Biochemist: The target is an archaeal ArnR1-like winged helix-turn-helix domain-containing protein: MTNFAEKYLKDTLKAIYSFGSNLITVRRIRTYLRIKGSDRSKISLISRSLKLLERDGFLKRNGSRNPMSYKIVFLKEELTIPEIVFCIMKEKKISR

The starting binder is a nanobody, numbered sequentially along its chain: QVQLVESGGGLVRPGGSLRLSCAASGSTFLFNYMGWYRQAPGKQRELVARILSDGGTRYADSVKGRFTISRDNAKNAVYLQMNSLKPEDTAVYYCNALYSGGALLNYWGQGTQVTVSS

Computed backbone of the complex, before any changes:
Amino acid sequence: MTNFAEKYLKDTLKAIYSFGSNLITVRRIRTYLRIKGSDRSKISLISRSLKLLERDGFLKRNGSRNPMSYKIVFLKEELTIPEIVFCIMKEKKISR
Amino acid sequence: QVQLVESGGGLVRPGGSLRLSCAASGSTFLFNYMGWYRQAPGKQRELVARILSDGGTRYADSVKGRFTISRDNAKNAVYLQMNSLKPEDTAVYYCNALYSGGALLNYWGQGTQVTVSS
């Protein structure tokens, strides 16, 4: 069974790859995914996905705060979405 | 400091074989993936093969069936067996390794030349 959080990580990455942009926000992602601004649970999943991507270095904050925005780091055409998902999800299995 | 050191490049005739090796020194990481890229003169660098820490692989279409990537996690090493080599495989081959454990650490080797020529 596909993890619900993993689904939103994948969908968030699909939106990011479509923009080709240094201005990544929750709003741009939800608009791409056709998620209404009133859907707080799905927006929270997008926000969590952005934080995971930032935590592991795939995104970096631009320093803006209204709205919070990110830029792509190491998401060049050399990484596929499954590979990034692997990196983020396998983090839990490397305990040293 | 982490260093990736490639070996095994050289000159070979079409149809020949080479085995590239790359070892990571200065690291206790289990890299999320290791792999090989190549760059020929006047061309953009391209992925040749990648292997994830769980053994999953991805190959460029141009090398499928001819090249095999493998890794030894205990040695922090990655290998590329290149069979049925063609002149279009001529390039500098670069080892690459990525670790994602709180920061994204992406390492590159200095490259090893592979030349396939009559």

Where do they meet?

Structural biologist: All structures and binding changes here are computed predictions, not laboratory measurements. The target offers a hydrophobic surface including F58, F74, L79, F86 and C87, bordered by acidic D56, E78 and E83 and basic K90 and K92.

The binder's CDR1 rests N32 on target C87 and Y33 on L79. In CDR2, L52 and D54 lie against target F86, while R50 and R58 form salt bridges with E83. Framework R45 pairs with target E78. From CDR3, S100 meets target F58, and L104 covers G57, F58 and F74.

Biochemist: How do the binder substitutions Y33H and R50Y look for binding?

Structural biologist: Very poor; predicted binding deteriorates sharply, and no reliable complex emerges. Tyrosine cannot reproduce R50's salt bridge to target E83, and histidine offers target L79 less surface than Y33 does. The lost charge is a plausible cause, but the two effects aren't separated.

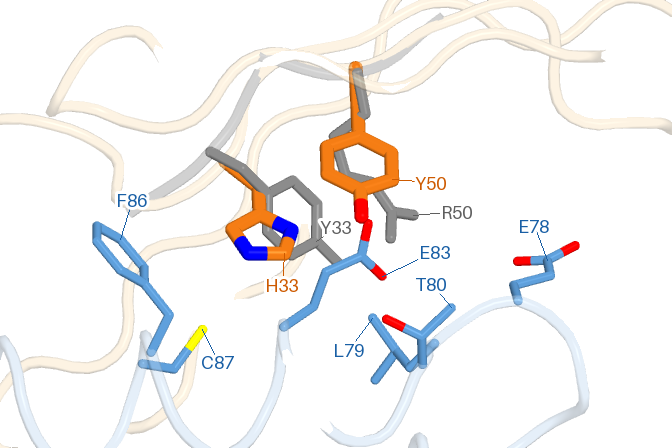
R50Y and Y33H overlaid on the earlier pose near target E78, L79 and E83, with old side chains gray, new ones orange and target residues blue. Each close-up shows one of several predicted models, with close polar atoms joined by dashes; the text counts only contacts that most of the models share.

Biochemist: How would you classify G102D with N106P, both in CDR3?

Structural biologist: Strongly affinity-reducing in the prediction, with no dependable pose. G102 only grazes target R55 and D56, and N106 has no steady partner. Aspartate might repel target D56, or proline might distort the loop by restricting its backbone.

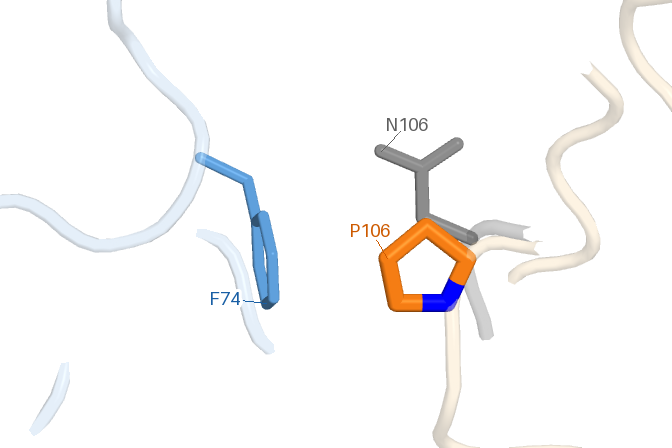
N106P overlaid on the earlier pose, with target F74.

Biochemist: Will R50K and S100A let the binder engage the target more strongly?

Structural biologist: Yes, more strongly, the model predicts, so this becomes the current lead. K50 keeps arginine's salt bridge to target E83 and its hydrogen bond to the E78 backbone. A100 still contacts target F58, adds C87, and hydrogen-bonds to K92 through its backbone. A methyl group may suit that nonpolar spot better than a hydroxyl, though either substitution could contribute.

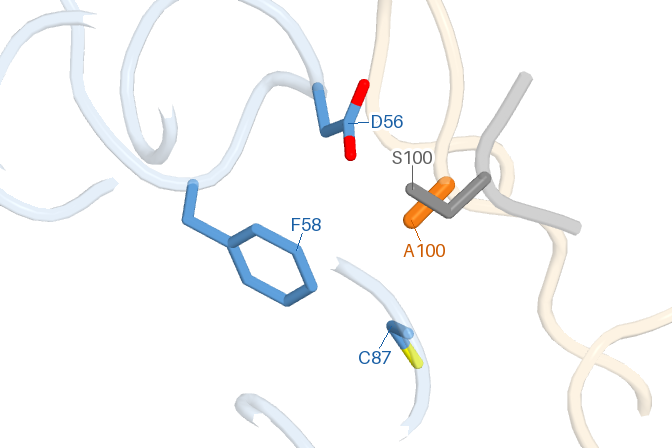
S100A beside target D56, F58 and C87.

Biochemist: Is binding impaired by D54L and L104D?

Structural biologist: Yes, predicted binding is severely impaired, and the binder's placement becomes uncertain. In the current lead, D54 lies against target F86 and L104 against G57, F58 and F74. Putting a carboxylate on that aromatic patch is probably costly, although the CDR2 change may also matter.

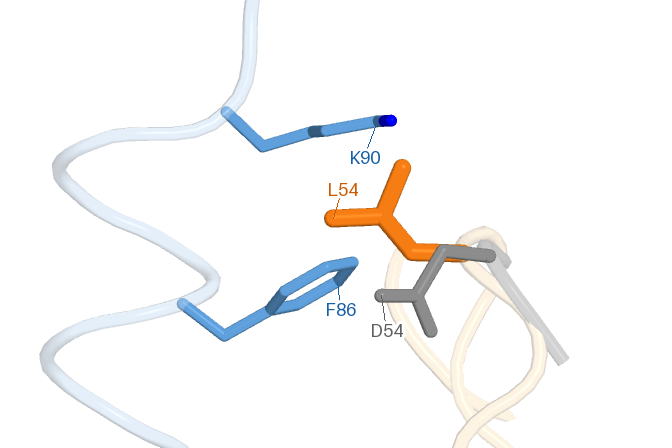
D54L overlaid on the earlier pose near target F86 and K90.

Biochemist: What is the outlook for T28W and N32I in CDR1?

Structural biologist: Poor; predicted binding deteriorates. T28 makes a backbone hydrogen bond with target S95, whereas W28 merely brushes I94. I32 contacts target C87 as asparagine does, and binder L104 picks up V73. The extra hydrophobic bulk apparently fails to repay the lost bond.

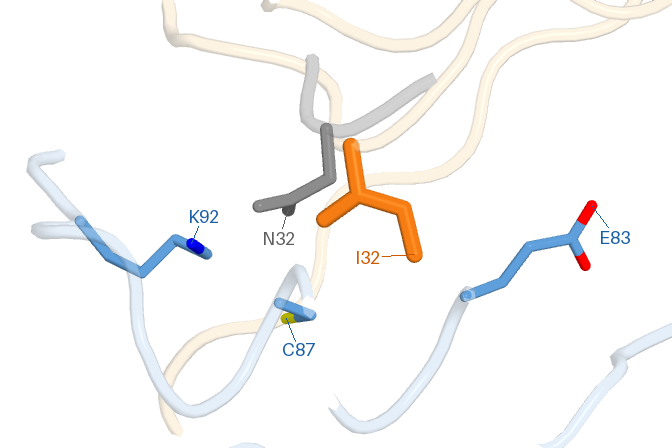
N32I with target E83, C87 and K92.

Biochemist: Where would you place Y33Q with A103G?

Structural biologist: Neutral by prediction, so the current lead stays. Q33 gives up tyrosine's packing on target L79. In CDR3, alanine's faint contacts give way to a backbone hydrogen bond between G103 and target R55. A loss and a gain may cancel, or neither may matter much.

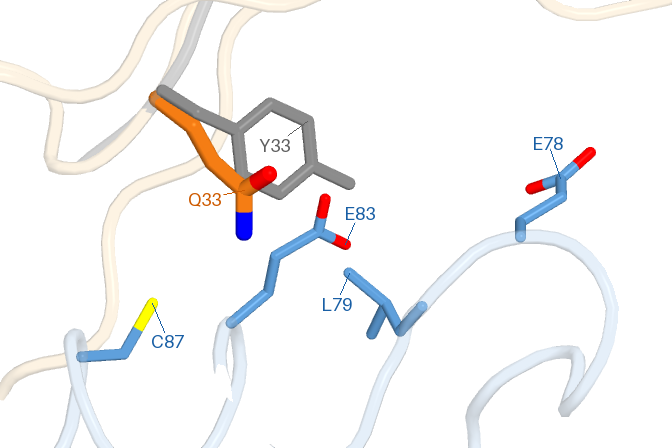
Y33Q near target L79, E83 and C87.

Biochemist: Do L52F and L104M strengthen the interaction?

Structural biologist: No, it is predicted to be far weaker, without a trustworthy pose. Binder L52 sits on target F86, and L104 on the patch around F58. Both replacements remain hydrophobic, so shape may be the problem: phenylalanine is bulkier, methionine longer and more flexible.

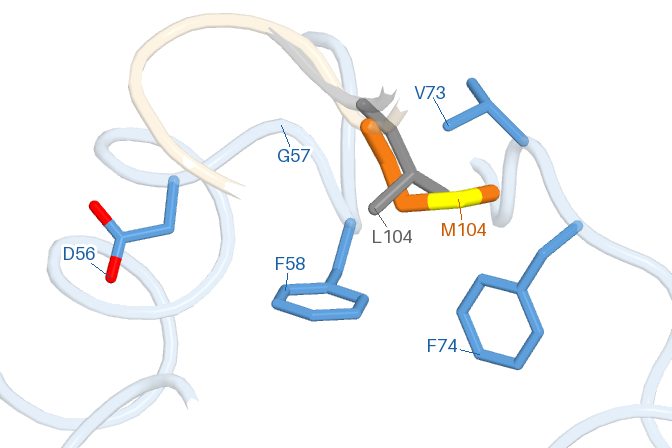
L104M beside target G57, F58 and F74.

Biochemist: Does binding suffer if L52F is paired with S53L?

Structural biologist: Yes, badly, according to the model, which again cannot place the binder convincingly. S53 only skims target F86 and K90, and leucine adds bulk there. With L52F common to both designs, I suspect the ring fits poorly against target F86, though it never appears alone.

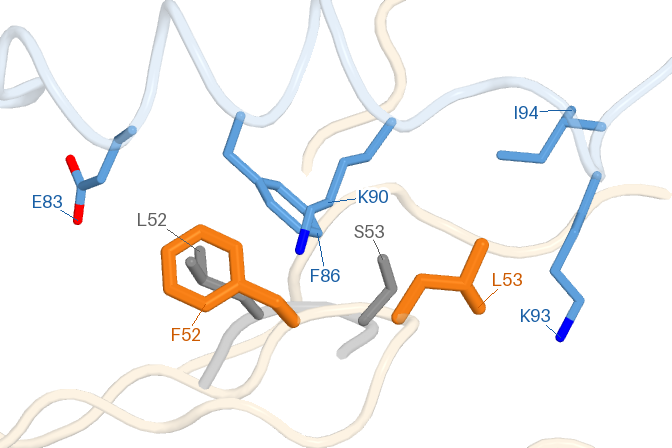
L52F and S53L near target E83, F86 and K90.

Biochemist: How do N32Y and A103N look?

Structural biologist: Very poor; computed binding falls steeply. Y32 keeps the contact with target C87, adds K90 and hydrogen-bonds to E91, while N103, like alanine, hardly reaches the target. These contacts don't explain the drop, and show that more contacts need not mean a better design.

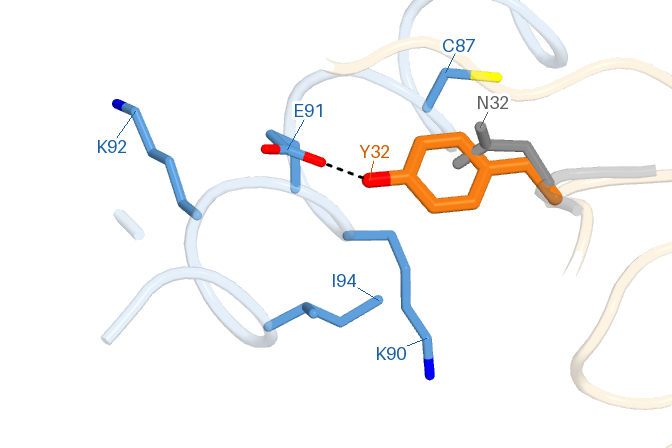
N32Y among target C87, K90, E91 and K92.

Biochemist: Which class do N32D and G101K fall into?

Structural biologist: Affinity-enhancing, as modelled, and both are carried into the current lead. D32 keeps asparagine's size and its contact with target C87, but its charge adds a salt bridge to K92. K101 lies against that same target lysine, which glycine only grazes, and binder G102 gains a backbone hydrogen bond to target D56. Charge complementarity is an attractive explanation, but the credit belongs to the pair.

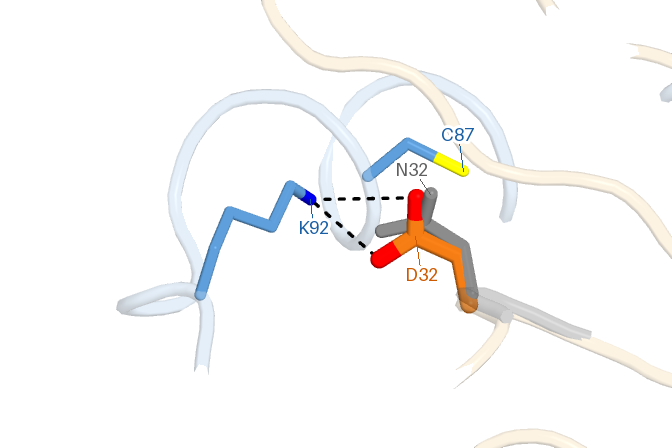
N32D beside target C87 and K92.

Biochemist: Will K50H and A100N give a tighter complex?

Structural biologist: No, the prediction is much weaker binding and no settled pose. Histidine is shorter than lysine and mostly uncharged, so it probably loses the salt bridge to target E83. Asparagine also brings a larger, polar group to where A100 meets target F58.

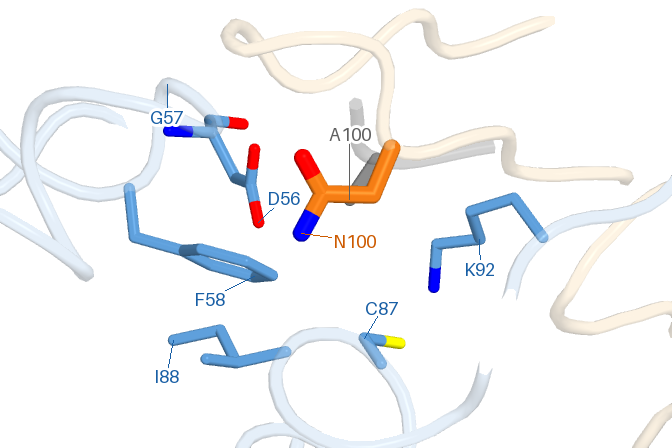
A100N overlaid on the earlier pose near target F58, C87 and K92.

Biochemist: Is binding hurt by K50L and A100K?

Structural biologist: Yes, heavily in the prediction, and again no pose is credible. Leucine cannot pair with target E83 or donate a side-chain hydrogen bond to the E78 backbone. Lysine puts a long, charged chain where alanine meets target F58. Either could be enough.

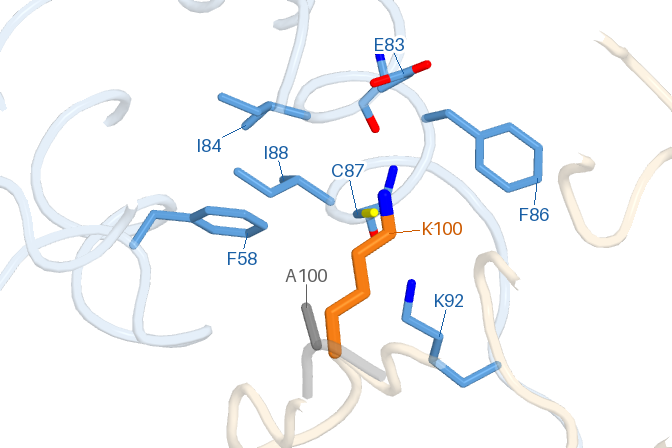
A100K overlaid on the earlier pose near target F58, C87 and K92.

Biochemist: How does binding fare with L98F and L104F in CDR3?

Structural biologist: Poorly; it is predicted to decline. F98 reaches target F58 and C87, where leucine makes little contact, and F104 extends to F74 and L79. However, the backbone hydrogen bond between binder L104 and target D56 disappears. The rings may shift the loop, at a cost that the added packing doesn't cover.

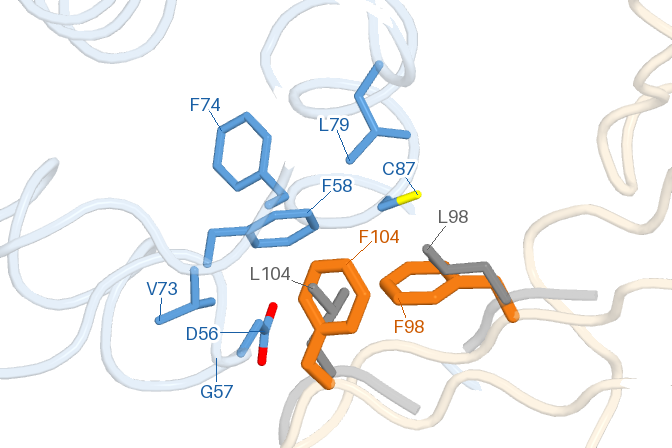
L104F and L98F with target F58, F74, L79 and C87.

Biochemist: What is the verdict on A100S with L104E?

Structural biologist: Affinity-reducing, by the model. S100 still contacts target F58, but E104 has no steady partner, and binder positions 102 and 104 both lose their hydrogen bonds to target D56. Binder L105 takes over the contacts with target G57 and F58, which suggests that this patch prefers a hydrocarbon to a carboxylate.

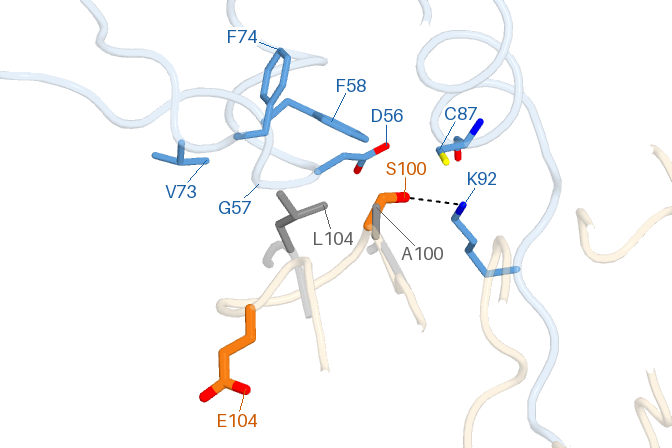
A100S and L104E near target D56, G57 and F58.

Biochemist: Will A103H and L104Y make the binder hold more firmly?

Structural biologist: No, less firmly in the prediction. H103 is as peripheral as alanine. Y104 spreads over target G57, F58, V73 and F74, and binder D32 gains a salt bridge to target K90. Yet leucine's backbone bond to target D56 is lost, as with phenylalanine, and that may outweigh the wider coverage.

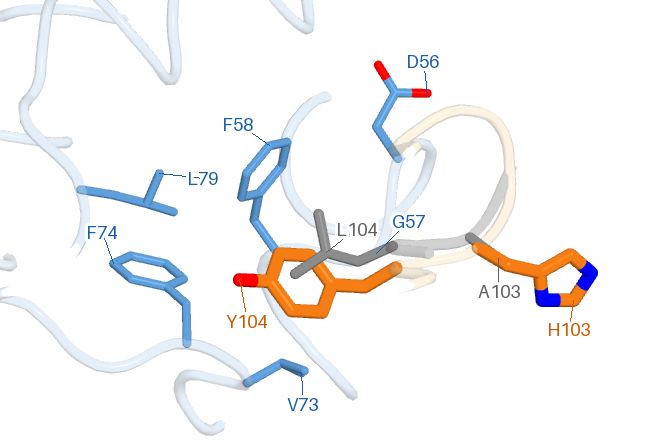
L104Y and A103H beside target D56, F58, V73 and F74.

Biochemist: Do F29G and A100T compromise binding?

Structural biologist: Yes, predicted binding drops greatly. G29 loses phenylalanine's light contact with target residues 93 to 95. T100 stays on target F58 and adds hydrogen bonds to K92, but binder K101 loses its packing on that lysine, and G102 its bond to target D56. Threonine's branch may displace CDR3, or glycine may loosen CDR1.

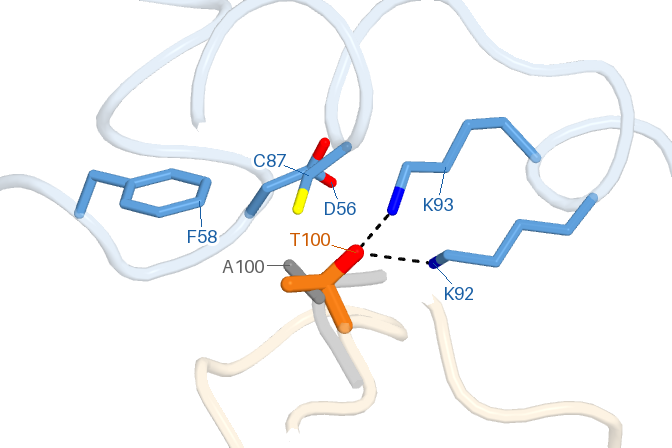
A100T with target D56, F58, C87 and K92.

Biochemist: How promising are R58T and L98F?

Structural biologist: Unpromising; modelled binding worsens. F98 gains packing on target F58, L79 and C87, but T58 loses arginine's contact with target T80 and salt bridge to E83. Binder R45 and K50 also let go of target E78. The weakened charge network is a likely cause, although L98F now features in two poorer designs.

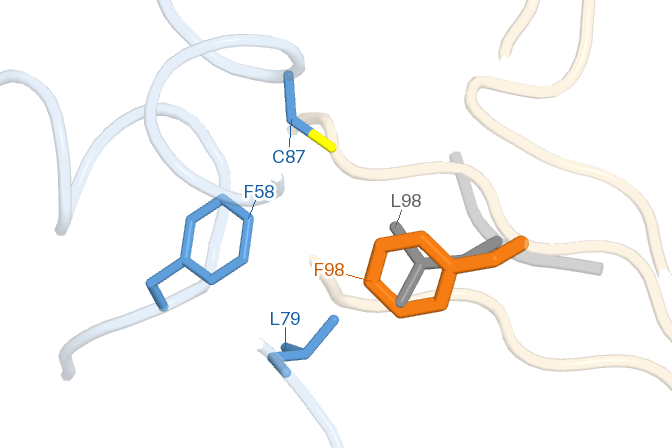
L98F against target F58, L79 and C87.

Biochemist: How would you classify T28L with Y33V?

Structural biologist: Affinity-enhancing in the prediction, making this the current lead. L28 keeps threonine's backbone hydrogen bond to target S95. V33 gives up tyrosine's contact with target L79 and only brushes C87, but binder L98 now rests on L79. Removing the ring may let that leucine settle in, though T28L could contribute too.

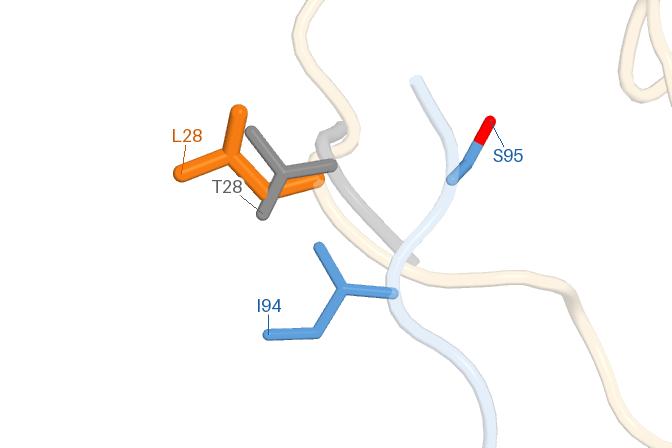
T28L beside target I94 and S95.

Biochemist: Will L30T and V33L let the binder engage more strongly?

Structural biologist: Yes, more strongly, as predicted, and both stay in the current lead. T30 loses leucine's backbone hydrogen bond to target K93 and has no steady partner. L33, one carbon longer than valine, makes firm contact with target C87. Better filling there is a plausible reason, although the pair isn't separated.

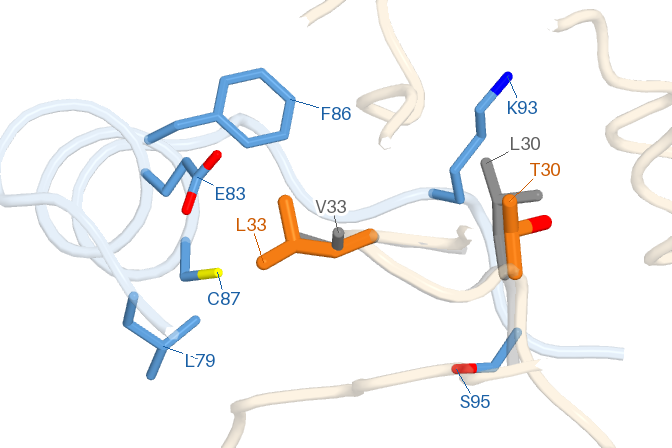
V33L and L30T with target L79, C87, K93 and S95.

Biochemist: Which design is best overall?

Structural biologist: That one, with T28L, L30T, N32D, Y33L, R50K, S100A and G101K relative to the start. It has a confidently modelled interface and far better predicted binding: QVQLVESGGGLVRPGGSLRLSCAASGSLFTFDLMGWYRQAPGKQRELVAKILSDGGTRYADSVKGRFTISRDNAKNAVYLQMNSLKPEDTAVYYCNALYAKGALLNYWGQGTQVTVSS

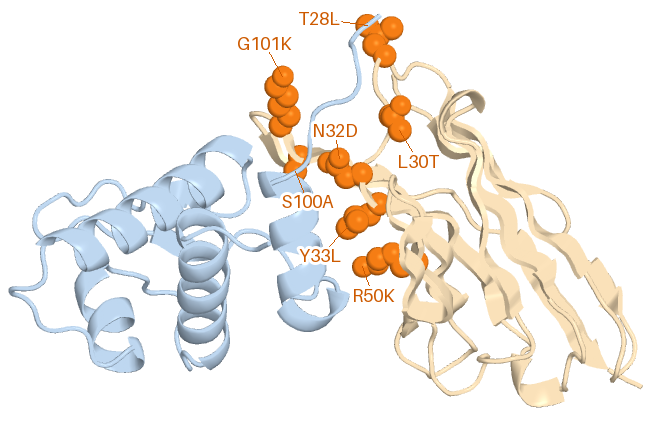
The final complex, with the target pale blue, the binder pale orange and side chains that differ from the start as orange spheres.

Biochemist: So what does this target want from a binder?

Structural biologist: The predictions favor charges matched to its polar borders. Binder R45, K50 and R58 pair with target E78 and E83, with framework Y37 also bonding to the E78 backbone. Binder D32 pairs with a target lysine, K90 in the final model, while K101 lies against K92.

On the hydrophobic surface, they favor modest aliphatic side chains: binder L33 on target C87, L52 beside D54 on F86, L98 on L79, A100 on F58, and L104 on G57 and F58. CDR3 also makes backbone hydrogen bonds to target R55 and D56 through G102 and L104.

They disfavor removing the positive charge at binder positions 50 or 58, enlarging 100, putting aromatic rings at 52, 98 or 104, and placing an acid at 104. Since the substitutions all come in pairs, these preferences are inferences, best supported where several designs agree.